Nanobody variants against an Acinetobacter ADP-ribosyl-(dinitrogen reductase) hydrolase

Target hydrolase sequence, possibly a single domain: MTCDEPDLEFHFSTQILQKLDEKHGVTIEEVYEAFDNSDGRTLIDTREKHKSNPPTEWFISQTRKGRSLKICYVFDPDTNTIFVKTAYEPNQEEVRIFNKYA

Starting nanobody (VHH), 126 residues: EVQLVESGGGLVQPGGSLRLSCAASGFTDDGYTMYWVRQAPGKGLEWVATIYGPGGDKYYVDSVKGRFTISRDNAKKSLYLQMNSLRAEDTAVYYCARVGKVRRDSSTGKLYWLYRGQGTLVTVSS

Predicted starting complex, target first:
Amino acid sequence: MTCDEPDLEFHFSTQILQKLDEKHGVTIEEVYEAFDNSDGRTLIDTREKHKSNPPTEWFISQTRKGRSLKICYVFDPDTNTIFVKTAYEPNQEEVRIFNKYA
Amino acid sequence: EVQLVESGGGLVQPGGSLRLSCAASGFTDDGYTMYWVRQAPGKGLEWVATIYGPGGDKYYVDSVKGRFTISRDNAKKSLYLQMNSLRAEDTAVYYCARVGKVRRDSSTGKLYWLYRGQGTLVTVSS
């Protein structure tokens, strides 16, 4: 059961950690909370649709304190690793798109 | 609660074809991103293909491009992998998988994210 699968890992590069802290004011804990609160539905980031394999996915979720966050990430099933690309408070258009299409 | 059941594996000669099926149950929504992953003997999991959300965009690992096709039938809650021009190195247990909630197993402390089935064995041998 648990012996057959690698543990899920989250990866934040140094550049991403700096951006989350300095530009967006988002902590790693808030990112974990947003993932924990998500049901797994995502959309593809259309700006990167043809630039990566696998492509960047994103979702909107809430932290435990109710802060709404958009999370962009790439999942690598080979290593069972989520590479977090950014996280920030979404605007109303992004919320509308996620609710409509996800 | 989510159940995924793979089928369609078997023994096939190099150059042959197989179609894998994955039946999903326990879902109320059908717009989730779905994956095929595989595990060759003595190796870790390898991502094979993804079909994204309601839009249905498809992505493949380079080694299978042009040979494998992922598809799904949302009405039947089924995912498929058409495998053509099979090679010995495609020998593996194939799993379909769906992203779910990130969960922590309280007894082991391990995190898990993908729901996957028990797998179906594909053996490519002359």

The site on the target combines a hydrophobic patch (Leu8, Phe35, Tyr73, Phe75, Ile82), a loop running through Asp39 to Ile44, and the strand residue Glu57. In the starting design, the binder's CDR3 covers the patch while CDR1 and CDR2 meet the loop and Glu57. Numbering is sequential along each chain and follows no antibody scheme.

Every structure and binding effect here is predicted by computation, not measured. Each variant is made from, and compared with, the best design so far, called the incumbent. All replacements are in the binder.

1. Tyr32Gly is predicted to impair binding. This CDR1 tyrosine hydrogen-bonds to the backbone of target Asp39 and lies against Gly40 and Arg41. Glycine has no side chain to do either, and the variant cannot be placed reliably on the target, which suggests the ring helps hold this loop.

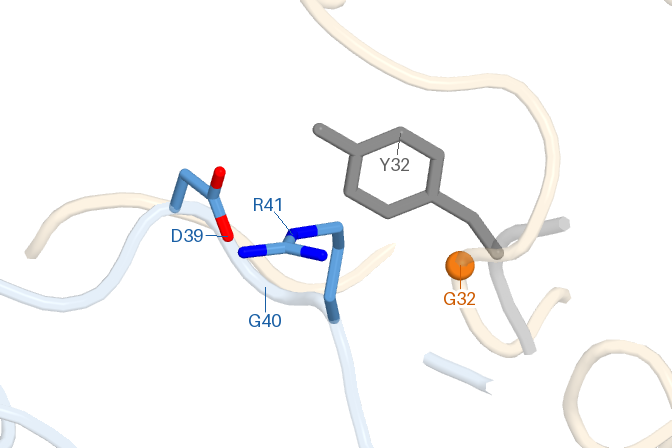
Tyr32Gly beside target Asp39, Gly40 and Arg41, with the old side chain gray, the new residue orange and the target's residues blue. Here and below, any dashes link polar atoms that lie close in one sampled model; a bond that most other predictions lack is treated as absent in the text.

2. Assuming the binder acquires Trp113Thr, the complex is expected to be far less stable. Trp113 in CDR3 spreads across target Leu8, Phe35, Tyr73, Phe75 and Ile82. With threonine, no dependable pose emerges. A small, polar side chain probably leaves the patch uncovered in this arrangement.

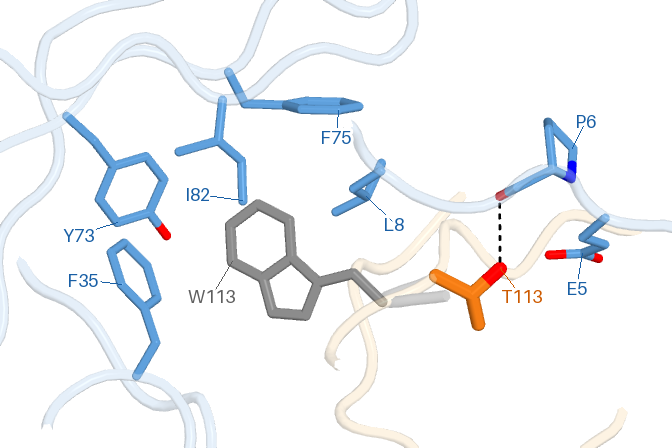
Trp113Thr with target Leu8, Phe35, Tyr73, Phe75 and Ile82.

3. The Pro54Ile + Gly55Arg + Lys110Arg variant is predicted to bind less tightly than the incumbent. In CDR2, binder Pro54 only grazes target Tyr101 and Gly55 has no lasting contact, while Lys110 in CDR3 forms a salt bridge with target Asp7. The variant's pose is uncertain, and the loss cannot be assigned to any one replacement.

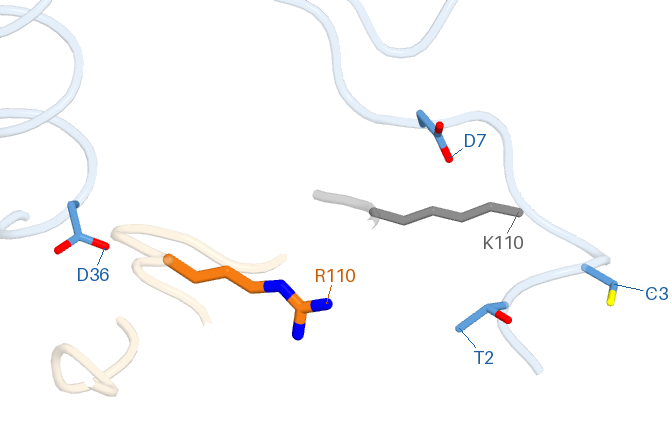
Lys110Arg, with the variant overlaid on the earlier pose, near target Thr2, Cys3, Asp7 and Asp36.

4. Thr33Val greatly impairs predicted binding. Thr33 in CDR1 makes only glancing contact with target Thr42 and Glu57, yet swapping its hydroxyl for a methyl leaves the binder without a clear pose. The polar surroundings may favor a hydroxyl, but such light contacts do not explain the size of the loss.

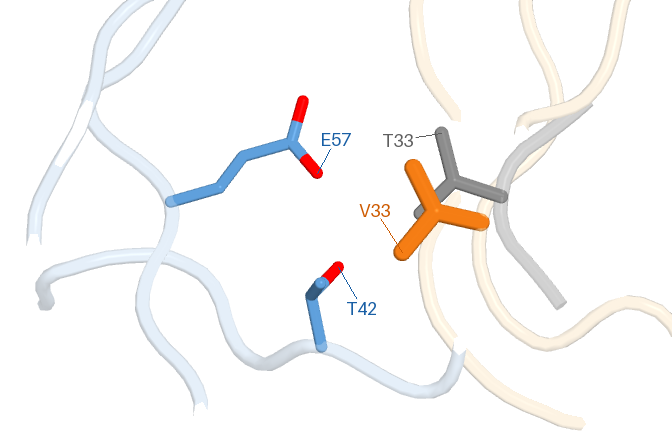
Thr33Val with target Thr42 and Glu57.

5. If the binder takes Tyr112Val, the modelled complex is about as stable as before. Tyr112 in CDR3 just brushes target Leu8, and valine makes no persistent contact, so the position seems to contribute little in this pose. The incumbent keeps its tyrosine.

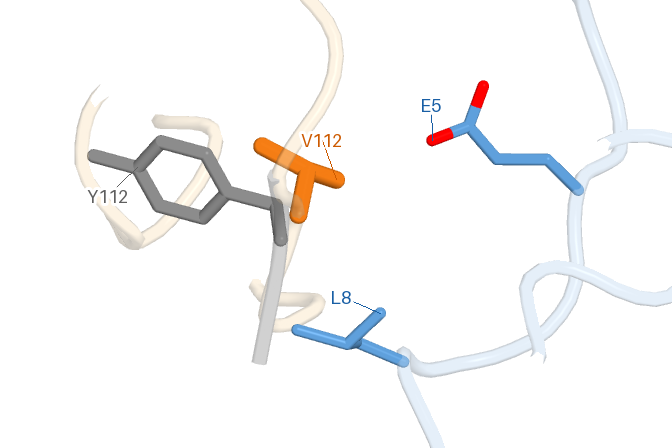
Tyr112Val with target Glu5 and Leu8.

6. The Tyr52Val variant is computed to bind far less tightly than the incumbent. Tyr52 in CDR2 rests on target Ile44, Pro55 and Glu57. Valine is probably too short to span these residues, and the variant has no well-defined pose.

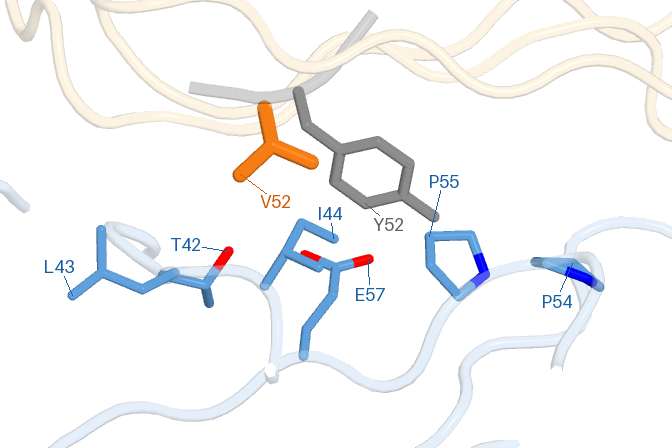
Tyr52Val with target Thr42, Leu43, Ile44, Pro55 and Glu57.

7. Trp113Ile severely impairs modelled binding. Isoleucine keeps the position hydrophobic but, like threonine, gives no trustworthy pose. Hydrophobicity alone therefore seems insufficient to replace the broad indole ring that reaches from target Leu8 to Phe35 and Phe75 in this arrangement.

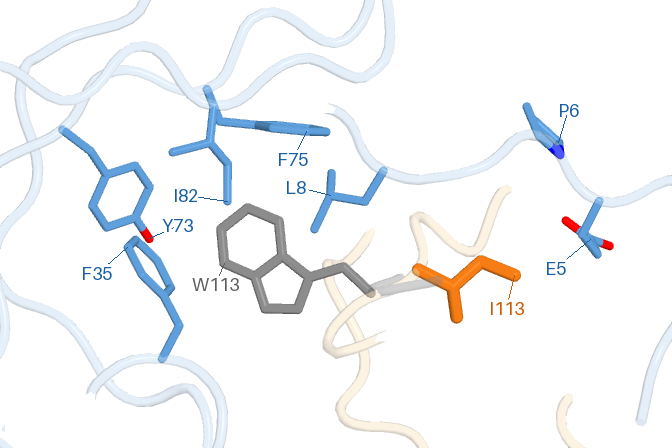
Trp113Ile with target Leu8, Phe35, Tyr73, Phe75 and Ile82.

8. With Lys101Ser, the complex is expected to be much less stable. Lys101 in CDR3 sits at the edge of contact with target Asp36, Ser38 and Asp39, and the serine variant's placement is unresolved. A positive charge near these aspartates may help, though the direct contacts are too slight to account for the result.

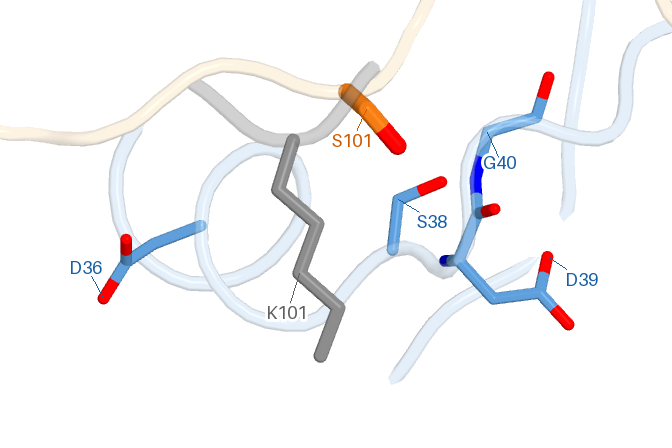
Lys101Ser with target Asp36, Ser38, Asp39 and Gly40.

9. The Tyr32Lys variant is predicted to bind far less tightly than the incumbent. It gives up the ring that lies along target Asp39, Gly40 and Arg41, and no reliable pose remains. Lysine fares worse than glycine did, perhaps because it also brings a positive charge toward target Arg41.

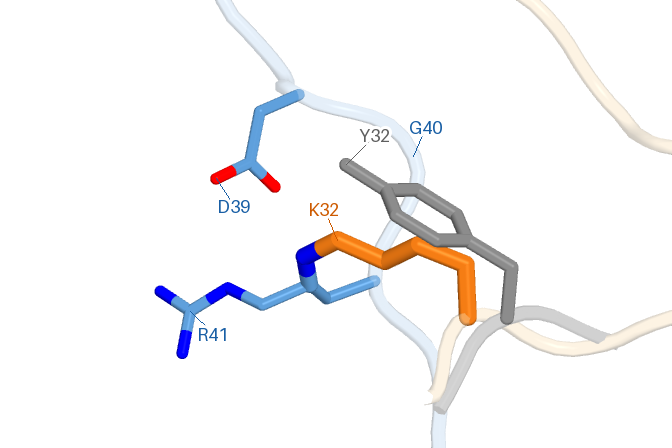
Tyr32Lys with target Asp39, Gly40 and Arg41.

10. Asp57Leu impairs computed binding. Binder Asp57 in CDR2 leans on target Ile44, which would seem a natural partner for leucine. The variant nevertheless has no convincing pose, and the contacts do not show why.

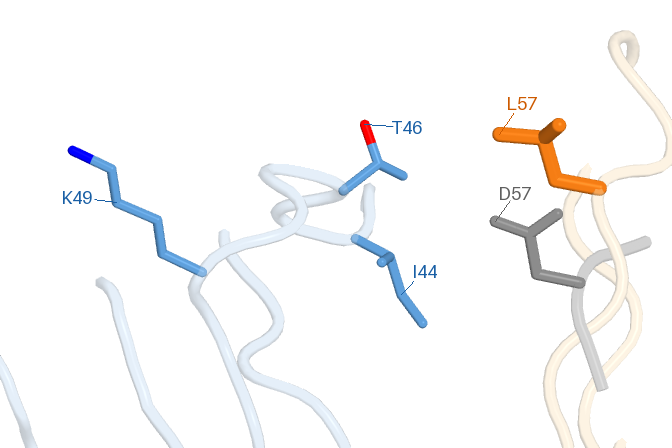
Asp57Leu with target Ile44, Thr46 and Lys49.

11. Assuming the binder acquires Pro54Ile + Gly55Arg + Trp113Lys, the complex is predicted to be far more stable, and this variant becomes the incumbent. Where proline and glycine hardly engaged, Ile54 and Arg55 both make backbone-to-backbone hydrogen bonds with target Tyr101 and pack against it, with Ile54 also reaching target Ala102. Lys113 gives up tryptophan's hold on the patch and only grazes target Leu8.

The pose shifts. Binder Thr33 now hydrogen-bonds with target Gly40 and Thr42, while binder Tyr35, Trp47 and Tyr52 lose their contacts with target Pro77, Asp78 and Pro55, respectively. The new backbone pairing plausibly outweighs the lost tryptophan. The same CDR2 pair was part of a loss in variant 3, however, so the credit belongs to the combination.

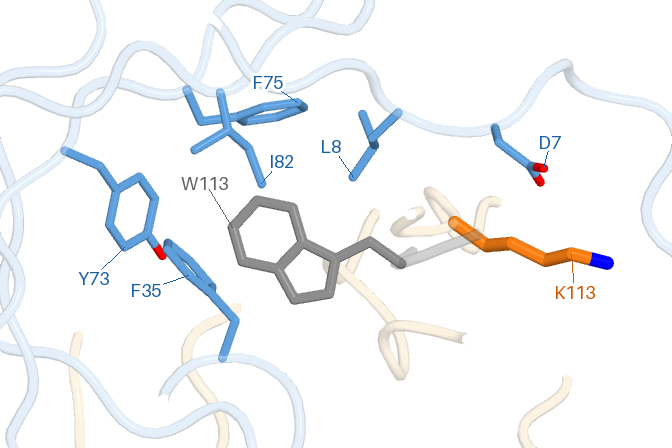
Trp113Lys with target Asp7, Leu8, Phe35, Tyr73, Phe75 and Ile82.

12. The Lys110Arg variant is modelled to bind more tightly than the incumbent and is carried forward. In the shifted pose, Lys110 merely skims target Leu8. Arginine instead packs against Tyr32 and Asp36 on a target helix and forms a salt bridge with Asp36, which also gains a hydrogen bond from the backbone of binder Leu111. The flat, charged guanidinium group likely suits this aromatic and acidic surface. The same replacement was present in variant 3, so its value may depend on the rest of the design.

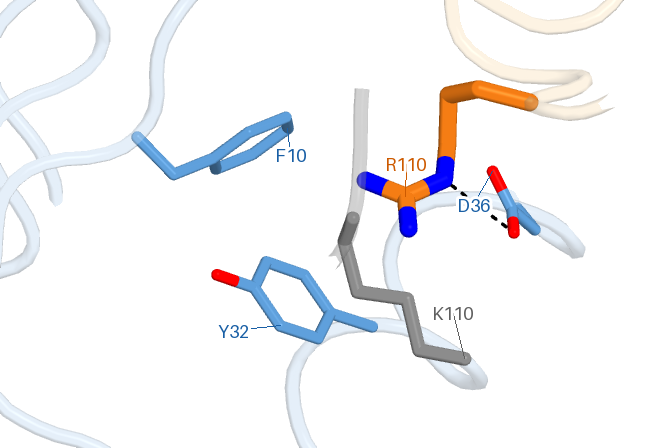
Lys110Arg, with the old binder overlaid on the new pose, near target Phe10, Tyr32 and Asp36.

13. Val99Leu improves predicted binding and joins the incumbent. Val99 in CDR3 scarcely reaches target Leu8, Asp39, Gly40 and Tyr73, whereas the longer leucine settles against target Leu8 and Phe75, probably filling the patch better. Binder Leu114 trades target Leu8 for Asn80, and binder Arg116 gains a hydrogen bond to that asparagine.

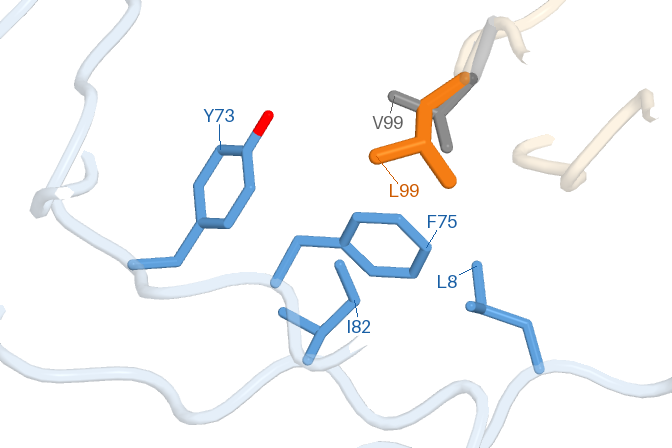
Val99Leu with target Leu8, Tyr73, Phe75 and Ile82.

14. If the binder takes Leu114Arg, the computed complex is far less stable. Leu114 in CDR3 nestles against target Pro6, Phe75 and Asn80. Arginine presumably brings a charge into a largely nonpolar spot, and the variant cannot be positioned with confidence.

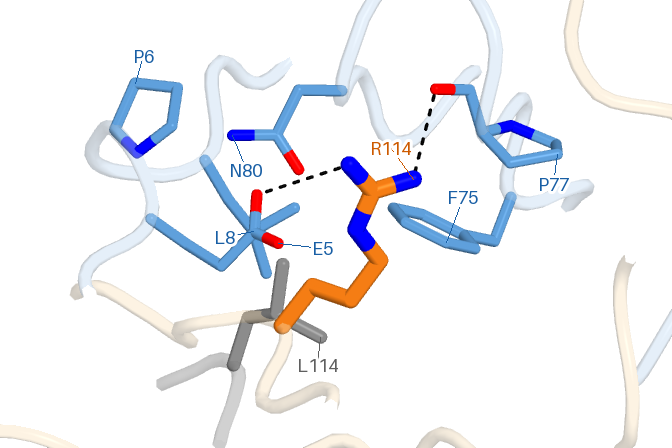
Leu114Arg with target Pro6, Leu8, Phe75, Pro77 and Asn80.

15. The Tyr112Arg variant is expected to bind far less tightly than the incumbent. Tyr112 now lies against target Leu8, Phe35 and Ser38, hydrogen-bonds to Tyr73 and reaches Asp36 through its backbone. Arginine engages only target Leu8, by packing and a backbone hydrogen bond. Binder Arg98 and Lys101 also lose their hydrogen bonds to the backbone of target Asp39 and Ser38. A position that tolerated valine in variant 5 appears to have become an anchor in the newer pose.

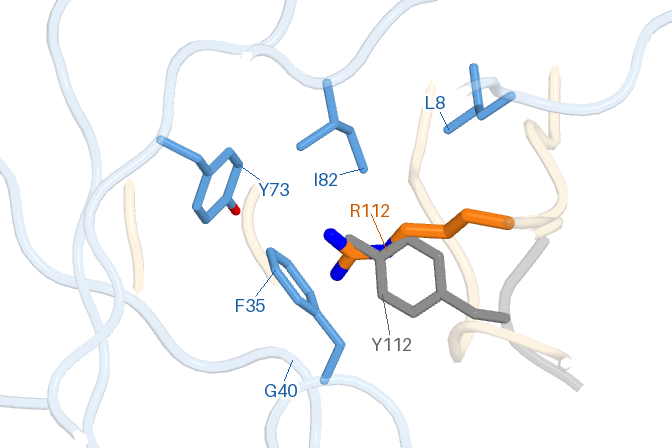
Tyr112Arg, with the old binder overlaid on the new pose, near target Leu8, Phe35, Gly40, Tyr73 and Ile82.

16. Tyr52Val + Leu111Tyr + Leu114Tyr greatly impairs modelled binding. Tyr52 covers target Thr42, Leu43, Ile44 and Glu57, of which valine keeps only Ile44. Tyr111 loses leucine's packing and backbone hydrogen bond with target Asp36, and Tyr114 retains target Phe75 but not Pro6 or Asn80. Binder Thr33 and Gly53 lose their backbone pairing with target Gly40 and Thr42, although binder Lys101 gains a hydrogen bond to target Ser38. Tyr52Val is a suspect after variant 6, but its share here is not isolated.

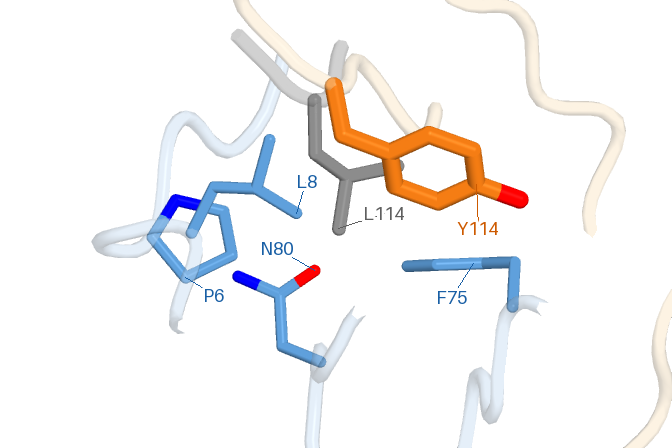
Leu114Tyr with target Pro6, Leu8, Phe75 and Asn80.

17. With Tyr115His, the complex is predicted to be less stable. Tyr115 at the end of CDR3 lies on target Cys3 and Glu5, while the smaller histidine only brushes Glu5. Binder Lys113 gains a salt bridge with target Asp7, but hydrogen bonds are lost from binder Tyr59 to target Lys49 and His50, and from binder Tyr112 to target Tyr73. The larger ring may help steady the wider interface.

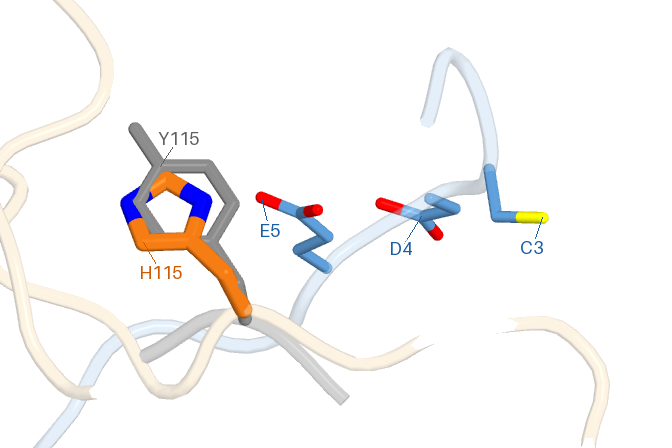
Tyr115His with target Cys3, Asp4 and Glu5.

18. The Leu99Arg + Lys101Arg + Tyr112Arg variant is computed to bind far less tightly than the incumbent. Leu99 and Tyr112 cover the hydrophobic patch, while Lys101 rests on target Asp36 and pairs with the backbone of Ser38. No credible pose emerges with the arginines. Charge on the patch is a likely cause, and Tyr112Arg was very costly alone, but the other replacements cannot be judged separately.

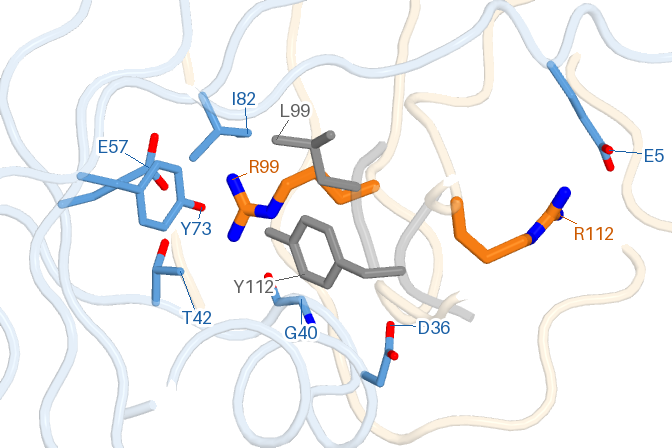
Tyr112Arg and Leu99Arg, with the variant overlaid on the earlier pose, near target Glu5, Asp36, Glu57, Tyr73 and Ile82.

The best design overall is variant 13, which carries Pro54Ile + Gly55Arg + Val99Leu + Lys110Arg + Trp113Lys. It is predicted to bind far better than the starting design, and its interface is modelled with confidence.

Final sequence: EVQLVESGGGLVQPGGSLRLSCAASGFTDDGYTMYWVRQAPGKGLEWVATIYGIRGDKYYVDSVKGRFTISRDNAKKSLYLQMNSLRAEDTAVYYCARLGKVRRDSSTGRLYKLYRGQGTLVTVSS

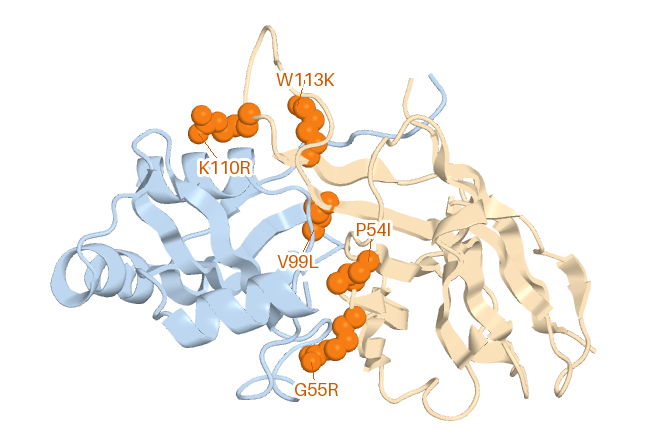
The whole final complex, with the target pale blue, the binder pale orange and the side chains that differ from the start as orange spheres.

The predictions favor a binder that covers the target's hydrophobic patch with uncharged side chains: leucines at binder positions 99 and 114, and a tyrosine at 112 that can also hydrogen-bond to target Tyr73. Around the patch, they favor arginine at 110 against target Tyr32 and Asp36, and tyrosine at 115 on the target's N-terminal segment. Along the target loop from Ser38 to Ile44, they favor binder Thr33 for hydrogen bonding, Tyr52 for broad packing and Lys101 beside the aspartates. Binder Ile54 and Arg55 add backbone bonds to target Tyr101, an arrangement reached only together with Trp113Lys.

The predictions disfavor arginine at binder positions 112 and 114 and a smaller ring at 115. In the starting pose they also disfavor removing the hydroxyl at 33, shortening 52 or 101, putting leucine at 57, and replacing the aromatic at 32 or 113 on its own. Because a residue's role can change when the pose shifts, each preference is best rechecked in the design at hand.